# Mutating a helical minibinder against glutathione peroxidase

The target is a glutathione peroxidase from a bacterium of the FCB group, a member of an enzyme family known for reducing peroxides.

Target sequence: MKQSIFIAAAFLLLSMVAAKKTSFYDFKMKTLEGKDFDFNSLKGKKVLLVNVASQCGYTPQYEELQKLSEQYKDKLVVIGFPSNSFFQEQKNSEEIATFCKKNYGVTFTMMEKIDVKGNGQHPLYKWLSTKDMNGWNDKSPAWNFNKYLVNEKGELIKYYGSGTKPLSKEITDQI

The binding site is built mostly from loops and mixes aromatic side chains, glutamines, lysines and exposed backbone. A 63-residue minibinder meets it with two helices.

Starting binder: MTEKERKLLTELSFIIKDIQVYLLKKEEYKNAPEDEKEDIKEDLKEQYKDIKDMIEEFLKKVQ

Computed backbone of the complex, before any changes:
Amino acid sequence: MKQSIFIAAAFLLLSMVAAKKTSFYDFKMKTLEGKDFDFNSLKGKKVLLVNVASQCGYTPQYEELQKLSEQYKDKLVVIGFPSNSFFQEQKNSEEIATFCKKNYGVTFTMMEKIDVKGNGQHPLYKWLSTKDMNGWNDKSPAWNFNKYLVNEKGELIKYYGSGTKPLSKEITDQI
Amino acid sequence: MTEKERKLLTELSFIIKDIQVYLLKKEEYKNAPEDEKEDIKEDLKEQYKDIKDMIEEFLKKVQ
């Protein structure tokens, strides 16, 4: 009788643990250069996540993204995610890295190329675009240069469309 | 040709790619399941506005 109660309680506890939601800080990726990056290192800073491409009318936003990263380096980490989900990115990671550095002087973190929408969507972008995972947002990237802002506690707080410039008040007021 | 003119031609080529991507998304809309159509329609509306704004800014540069 007591043993059956303990077994049932343990099963309930195990079920509750198994249902625990993924935290923003649980993600791990490789950078564009192939280095390991642990999102746990982002604790205590705001993070602006931007899906990017080299062959888009908004590709010049790299300039403002770089300036934003430099200006708010004590409070904000800018992270770019190269993606061919909208058919406007290069295939080769070395070409992407060279392009960003040569043309826009990018020094903020660039991750490996990923899919940001559709069935092959990377788990991070699944998290960013699934209300039940992040608390409120179901908006996937509509196009290149969509932006997501995560606060110092790993909570998604803002989504911005492609047309919202990195140095706009809409973004800088939230940093 | 000047460096400024070369950069404008490159920018134009990227705006043309933006329009091509927009047209592909319109085709996606036509063939999408009904429960996805409203989301794609919102995306199309945003993308159209963005492209229109880019073209307007581009034309100011070439004046």
């Amino acid at each position: 009788m007591k043993q059956s109660i303990f077994i049932a309680a343990a099963f309930l506890l195990l079920s509750m643990v198994a249902a625990k939601k993924t935290s923003f800080y649980d993600f791990k990726m490789k950078t564009l250069e192939g280095k390991d990056f642990d999102f746990n290192s982002l604790k205590g800073k705001k993070v602006l996540l931007v899906n990017v491409a080299s062959q888009c009318g908004y590709t010049p936003q790299y300039e403002e993204l770089q300036k934003l990263s430099e200006q708010y380096k004590d409070k904000l980490v800018v992270i770019g995610f190269p993606s061919n989900s909208f058919f406007q990115e290069q295939k080769n990671s070395e070409e992407i890295a060279t392009f960003c550095k040569k043309n826009y002087g990018v020094t903020f973190t660039m991750m490996e190329k990923i899919d940001v929408k559709g069935n092959g969507q990377h788990p991070l972008y699944k998290w960013l675009s699934t209300k039940d995972m992040n608390g409120w947002n179901d908006k996937s990237p509509a196009w290149n240069f969509n932006k997501y802002l995560v606060n110092e506690k790993g909570e998604l707080i803002k989504y911005y469309g492609s047309g919202t410039k990195p140095l706009s008040k809409e973004i800088t007021d939230q940093i | 040709m000047t460096e400024k003119e070369r950069k404008l031609l490159t920018e134009l080529s990227f705006i043309i790619k933006d329009i091509q991507v927009y047209l592909l998304k319109k085709e996606e809309y036509k063939n999408a399941p009904e429960d996805e159509k409203e989301d794609i329609k919102e995306d199309l509306k945003e993308q159209y506005k963005d492209i229109k704004d880019m073209i307007e800014e581009f034309l100011k540069k070439v004046q």

On binder helix 1, F14, K17, D18 and V21 face a patch that includes target Q55, C56, F86 and Q88. On helix 2, Q47, D50 and M54 gather around target W143, while D43, E46 and E57 pair with target lysines. Every structure and outcome described here is computed, and none is measured. Each candidate is made from the current lead and compared with it, beginning with the starting binder. All mutations are in the binder.

## Candidate 1: F14W and E57M

With F14W and E57M, predicted binding is essentially unchanged. The tryptophan keeps the old ring's contacts with target Q55 and C56 and also reaches T59 and F99. The methionine gives up a salt bridge to target K165 and only grazes the surface. The effects may cancel, or both may be small. Neither mutation is kept.

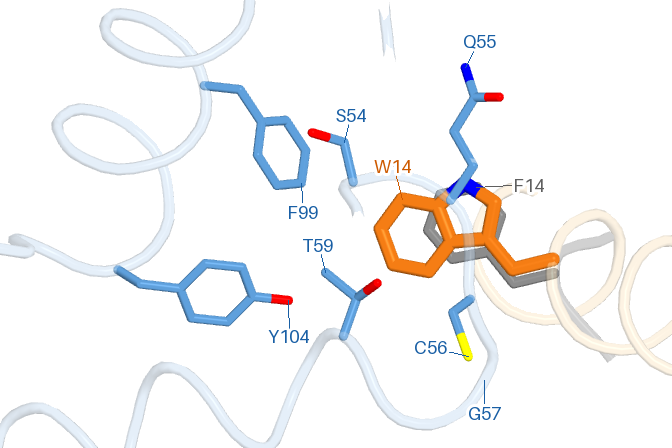
F14W near target Q55, C56, T59 and F99, with the old side chain in gray, the new one in orange and target residues in blue. Each close-up shows one of several predicted models, with close polar atoms joined by dashes; the text goes by what most predictions agree on, which may be fewer bonds.

## Candidate 2: K17M

K17M leaves predicted affinity about the same. The lysine rests against target Q55, and methionine does likewise while also touching Q88. The positive charge therefore seems to contribute little here. The current lead stays.

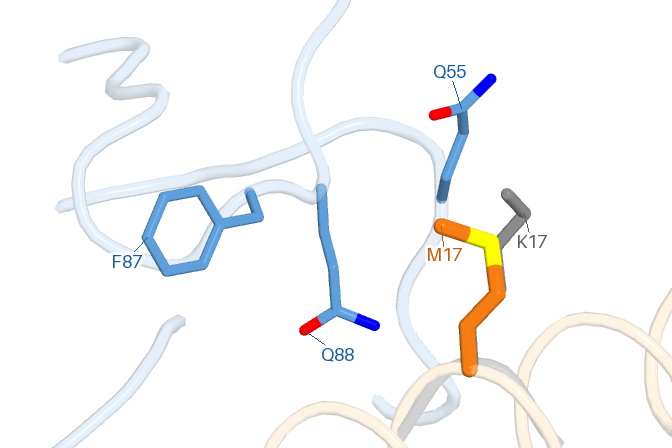
K17M beside target Q55, F87 and Q88.

## Candidate 3: F14T and E46Q

Together, F14T and E46Q are predicted to weaken binding. The small threonine still meets target Q55 but no longer reaches C56, and the neutral glutamine loses the salt bridge to target K139. Either loss could be responsible, and the pair is dropped.

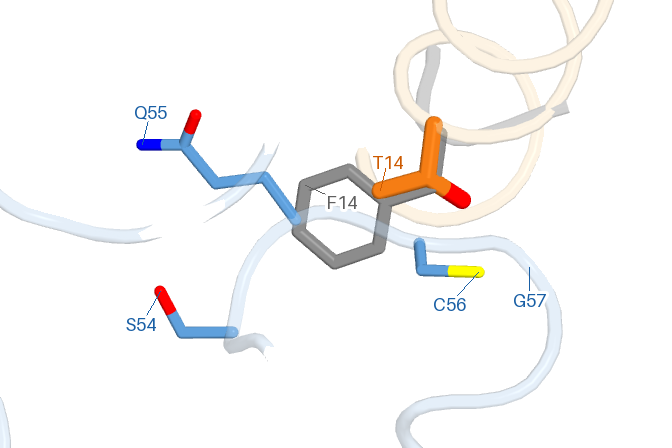
F14T with target S54, Q55, C56 and G57.

## Candidate 4: D18N and V21L

Predicted binding is greatly reduced by D18N with V21L. In the current lead, binder D18 lies against target C56 and W143 and hydrogen-bonds to Q88 and the G57 backbone. One helical turn along, binder V21 touches target F86 and Q88. The candidate cannot be placed reliably on the target, so its contacts are unknown. Altered hydrogen bonding and crowding by leucine are both possible causes.

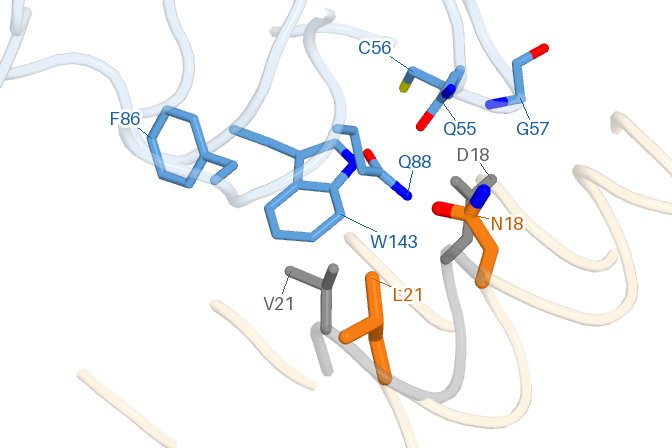
D18N and V21L among target C56, G57, F86, Q88 and W143.

## Candidate 5: M54Y

M54Y is predicted to destabilize the complex severely. The flexible methionine fits against target G57, Y58 and W143, whereas tyrosine retains only G57. Binder I51 gains contact with target W143, but binder D18 loses its packing against target C56. A broad, rigid ring probably fits this spot poorly, and it is not kept.

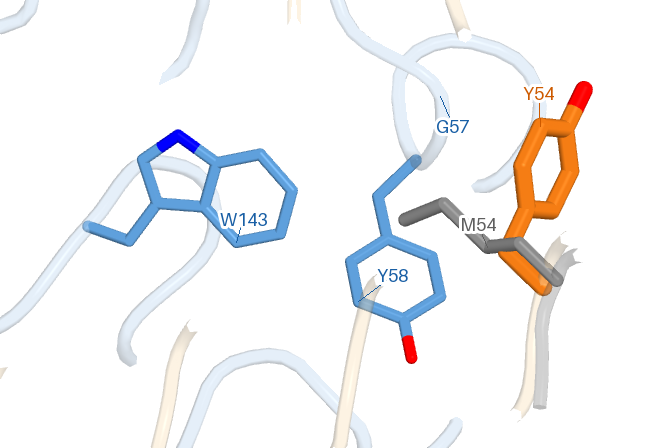
M54Y next to target G57, Y58 and W143.

## Candidate 6: D18H and E46W

Combining D18H with E46W gives a far lower predicted affinity. No dependable model of the complex emerges. Both mutations replace a carboxylate with a ring, plausibly disrupting the hydrogen bonds to target G57 and Q88 along with the salt bridge to K139, but their effects cannot be separated.

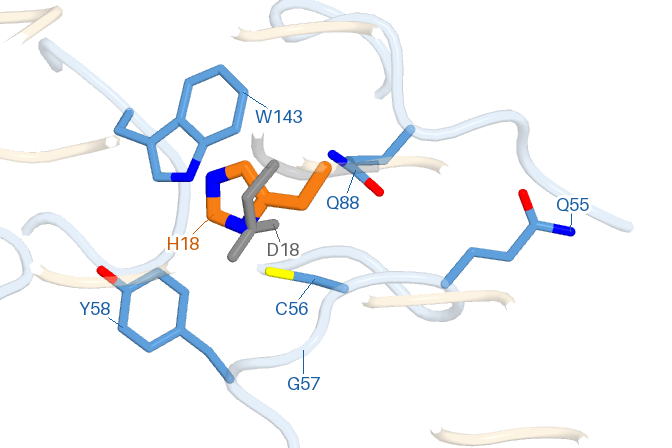
D18H with target C56, G57, Q88 and W143.

## Candidate 7: K17A and D50E

K17A and D50E are predicted to weaken binding sharply. Alanine only brushes target Q55, where the lysine made firm contact. Glutamate, one methylene longer than aspartate, still lies against target Y58 and W143 and reaches S162, but its hydrogen bond moves from Y58 to the G163 backbone. That shift may be costly, although the lost packing at binder position 17 could also matter.

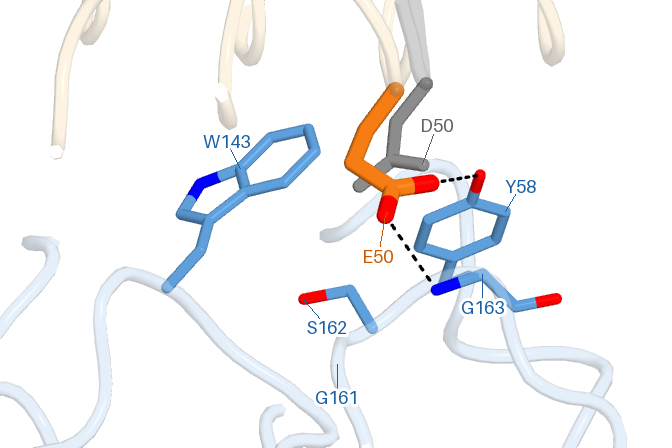
D50E near target Y58, W143, S162 and G163.

## Candidate 8: F14E and M54K

With F14E and M54K, predicted affinity is much lower. The modelled placement is too uncertain to assign contacts. In the current lead, F14 covers target Q55 and C56, and M54 sits against target G57, Y58 and W143. Charged replacements would probably have to shed water there without finding an opposite charge.

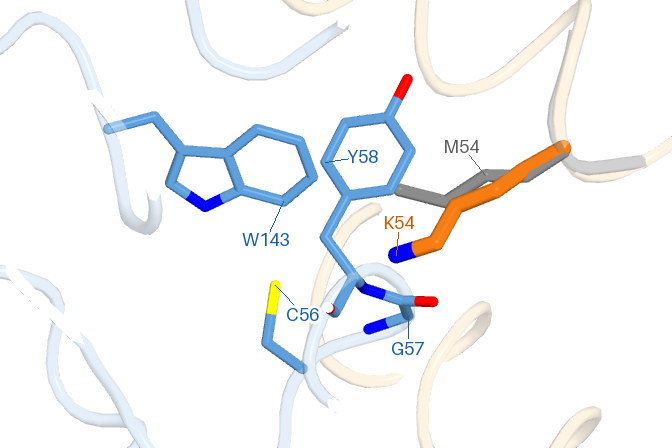
M54K laid onto the earlier design's pose, with target C56, G57, Y58 and W143.

## Candidate 9: K25Y and M54L

K25Y and M54L are predicted to stabilize the complex. On helix 1, binder K25 sits near target K117, a like charge. Tyrosine removes that pairing and lies against target F86. Leucine preserves methionine's contacts with target G57, Y58 and W143. Nearby, target A142 gains packing from binder E46 and a hydrogen bond between its backbone and binder Q47.

Exchanging repulsion for aromatic packing is a plausible explanation, but neither mutation is tested alone. Both pass into the new current lead.

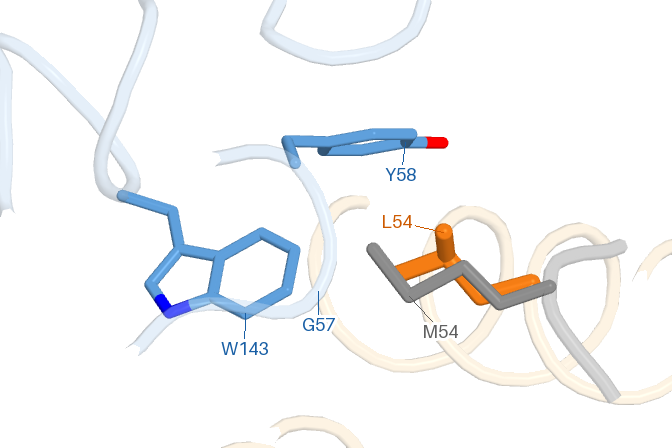
M54L beside target G57, Y58 and W143.

## Candidate 10: F14L

Predicted binding is effectively unchanged by F14L. Leucine covers target Q55 and C56 as phenylalanine does, suggesting that this position has no need for an aromatic ring. Packing shifts elsewhere, with binder V21 moving from target F86 to F87, to no evident net effect. The current lead keeps F14.

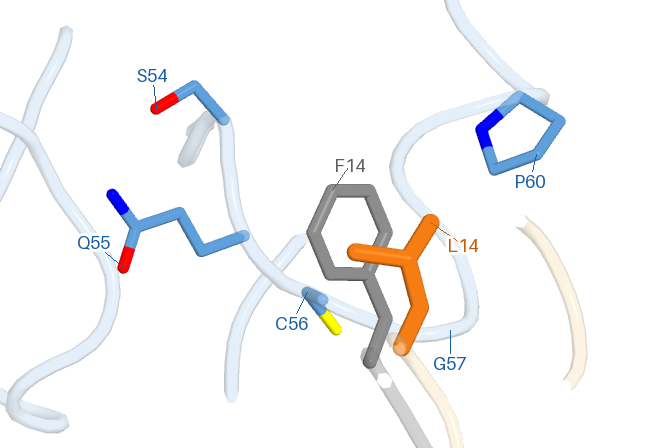
F14L with target Q55, C56 and P60.

## Candidate 11: D18V

D18V greatly reduces predicted binding. The candidate has no trustworthy docked arrangement. Valine's branched, nonpolar side chain cannot reproduce aspartate's hydrogen bonds to target Q88 and the G57 backbone, which probably leaves those groups without a partner.

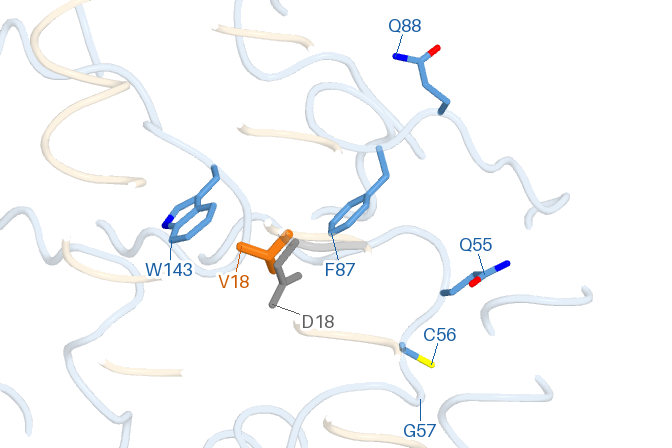
D18V among target C56, G57, Q88 and W143.

## Candidate 12: D18F

For D18F, predicted affinity is far lower. Again the binder's position is unresolved. Phenylalanine offers more surface than valine but is equally unable to supply the hydrogen bonds, so hydrophobic bulk appears to be no substitute for them. The current lead retains D18.

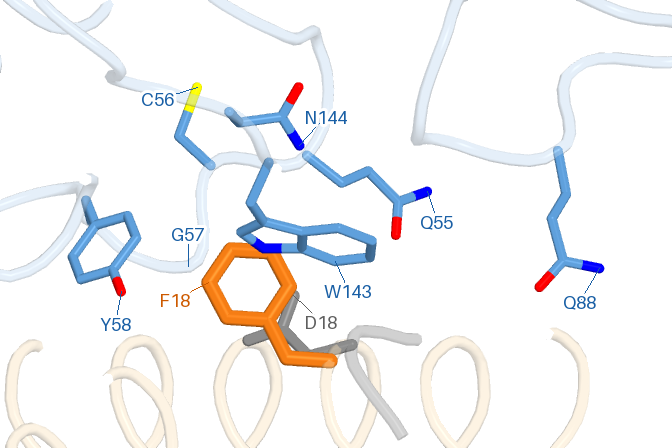
D18F near target C56, G57, Q88, W143 and N144.

## Candidate 13: V21A

V21A is predicted to strengthen binding. Alanine keeps valine's contact with target Q88 and gives up F86, while the gains appear around it. The backbone of binder K17 now hydrogen-bonds to target Q88, and binder Y25 and E28 both meet target F87. The smaller side chain seems to let helix 1 settle against this loop, which shows why a mutation's neighbors deserve inspection. V21A joins K25Y and M54L in the current lead.

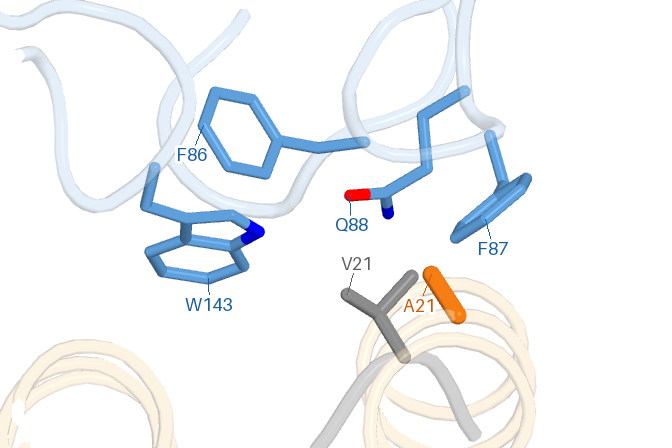
V21A with target F86, F87, Q88 and W143.

## Candidate 14: Y25H and E46D

Predicted affinity is lower with Y25H and E46D. Tyrosine spans target F86 and F87, but the smaller, more polar histidine only skims F87. Aspartate preserves glutamate's salt bridge to target K139 and its contact with A142. This points to lost aromatic packing as the likelier cause, without isolating it. Neither mutation is kept.

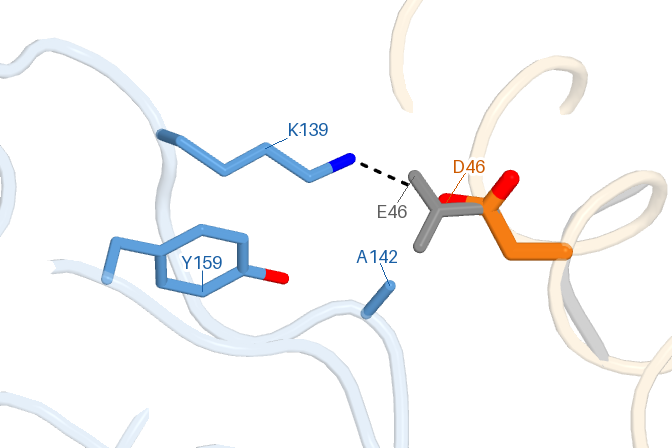
E46D beside target K139, A142 and Y159.

## Candidate 15: E46I and Q47D

The pair E46I and Q47D is predicted to destabilize the complex. Isoleucine still touches target A142 but cannot form the salt bridge to K139. Aspartate stays against target W143 but lacks glutamine's hydrogen bond to the A142 backbone. Binder D18, D50 and I51 also lose contact with target W143. New interactions, from binder A21 to target W143 and binder E36 to target N119, apparently do not compensate.

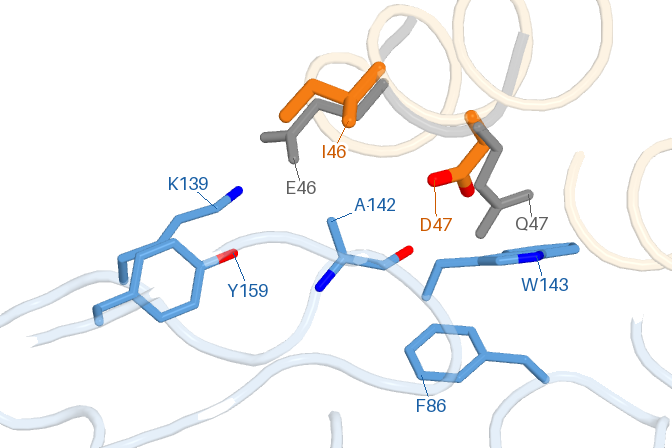
E46I and Q47D near target K139, A142 and W143.

## Candidate 16: D18Y and L54H

D18Y with L54H leaves predicted binding greatly reduced. There is no reliable complex to inspect. Tyrosine is probably too long to reproduce aspartate's hydrogen bonds, and histidine brings a polar ring to where leucine meets target G57, Y58 and W143. Either could account for the result.

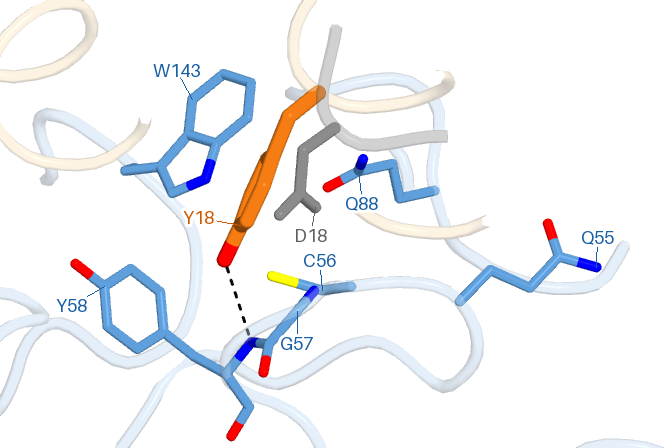
D18Y with target C56, G57, Y58, Q88 and W143.

## Candidate 17: K17Y and D18Q

K17Y and D18Q are predicted to weaken binding severely. The binder's orientation is uncertain, so new contacts offer no explanation. Glutamine can form hydrogen bonds, but it is neutral and longer than aspartate and may fit poorly between target G57 and Q88. A bulky tyrosine near target Q55 may add to the problem.

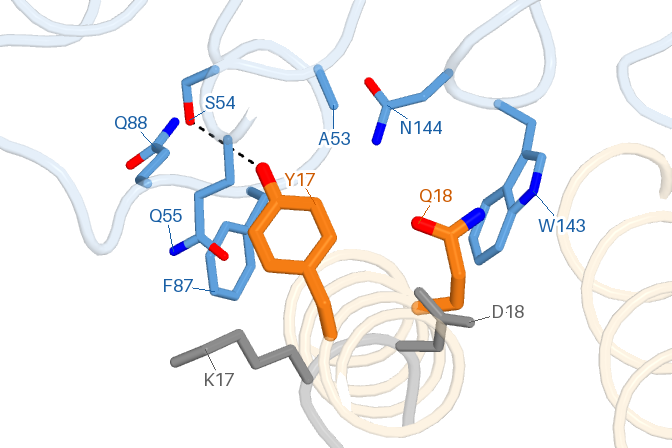
K17Y and D18Q among target Q55, F87, Q88 and W143.

## Candidate 18: D43L and D50I

Predicted affinity is much lower after D43L and D50I. Both new side chains remain on the target, but leucine loses the salt bridge that D43 makes to target K117 in the current lead, and isoleucine loses the hydrogen bond to target Y58. Binder L54 also parts from target W143. Despite gains elsewhere, including a salt bridge from binder E57 to target K165, nonpolar contact seems unable to replace what these aspartates jointly provide.

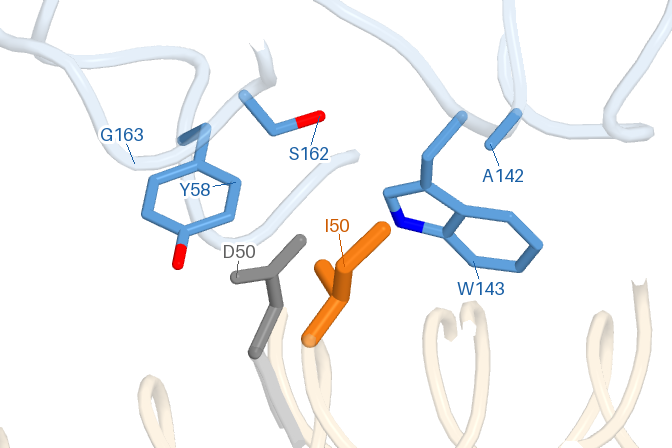
D50I next to target Y58, A142 and W143.

## Candidate 19: D18N

D18N alone reduces predicted binding. Asparagine, close to aspartate in shape, keeps the hydrogen bonds to target G57 and Q88 and the contact with W143. It no longer rests on target C56, however, and binder L54 loses target W143. The neutral amide may make weaker hydrogen bonds than the carboxylate, and it is not kept.

The penalty is milder than in candidate 4. This suggests that V21L adds to the damage there, although the two candidates come from different leads.

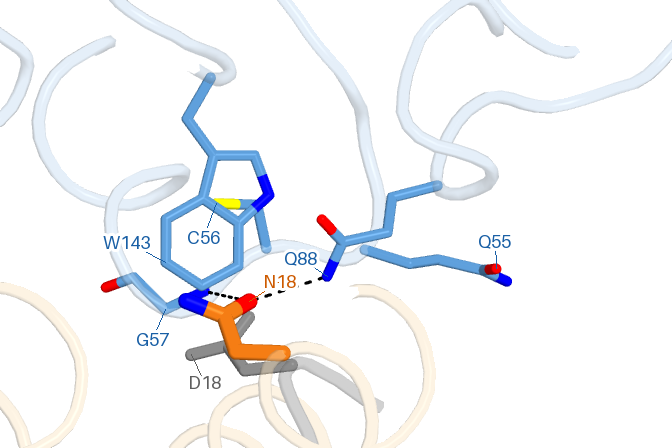
D18N with target Q55, C56, G57, Q88 and W143.

## The final design: V21A, K25Y and M54L

Candidate 13 is the best design overall. Its predicted affinity is far higher than that of the starting binder, and its interface is modelled with confidence.

Final binder: MTEKERKLLTELSFIIKDIQAYLLYKEEYKNAPEDEKEDIKEDLKEQYKDIKDLIEEFLKKVQ

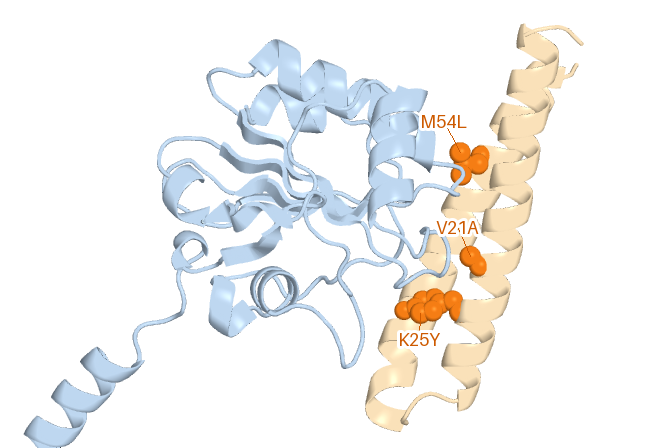
The whole final complex, with the target in pale blue, the binder in pale orange and the side chains that differ from the start as orange spheres.

## What this target wants from a binder

On helix 1, the predictions favor aspartate at position 18, hydrogen-bonded to target Q88 and the G57 backbone. Even asparagine carries a cost, and valine or phenylalanine a much larger one. They also favor a small residue, alanine, at 21. At 25, tyrosine against target F86 and F87 appears preferable to lysine or histidine, though that evidence comes from paired mutations. Positions 14 and 17 are more permissive, accepting leucine and methionine respectively.

On helix 2, the predictions favor a nonpolar, nonaromatic side chain such as leucine at 54, against target G57, Y58 and W143. Tyrosine is strongly disfavored there, as are the pairs containing lysine or histidine. Paired mutations also support keeping the polar interactions: binder D50 with target Y58, binder Q47 with the target A142 backbone, and acidic residues at binder 43 and 46 with target K117 and K139. The changes to avoid, by these predictions, are adding bulk at 18, 21 or 54, putting charge on the nonpolar contacts, and trading well-placed polar groups for hydrophobic surface.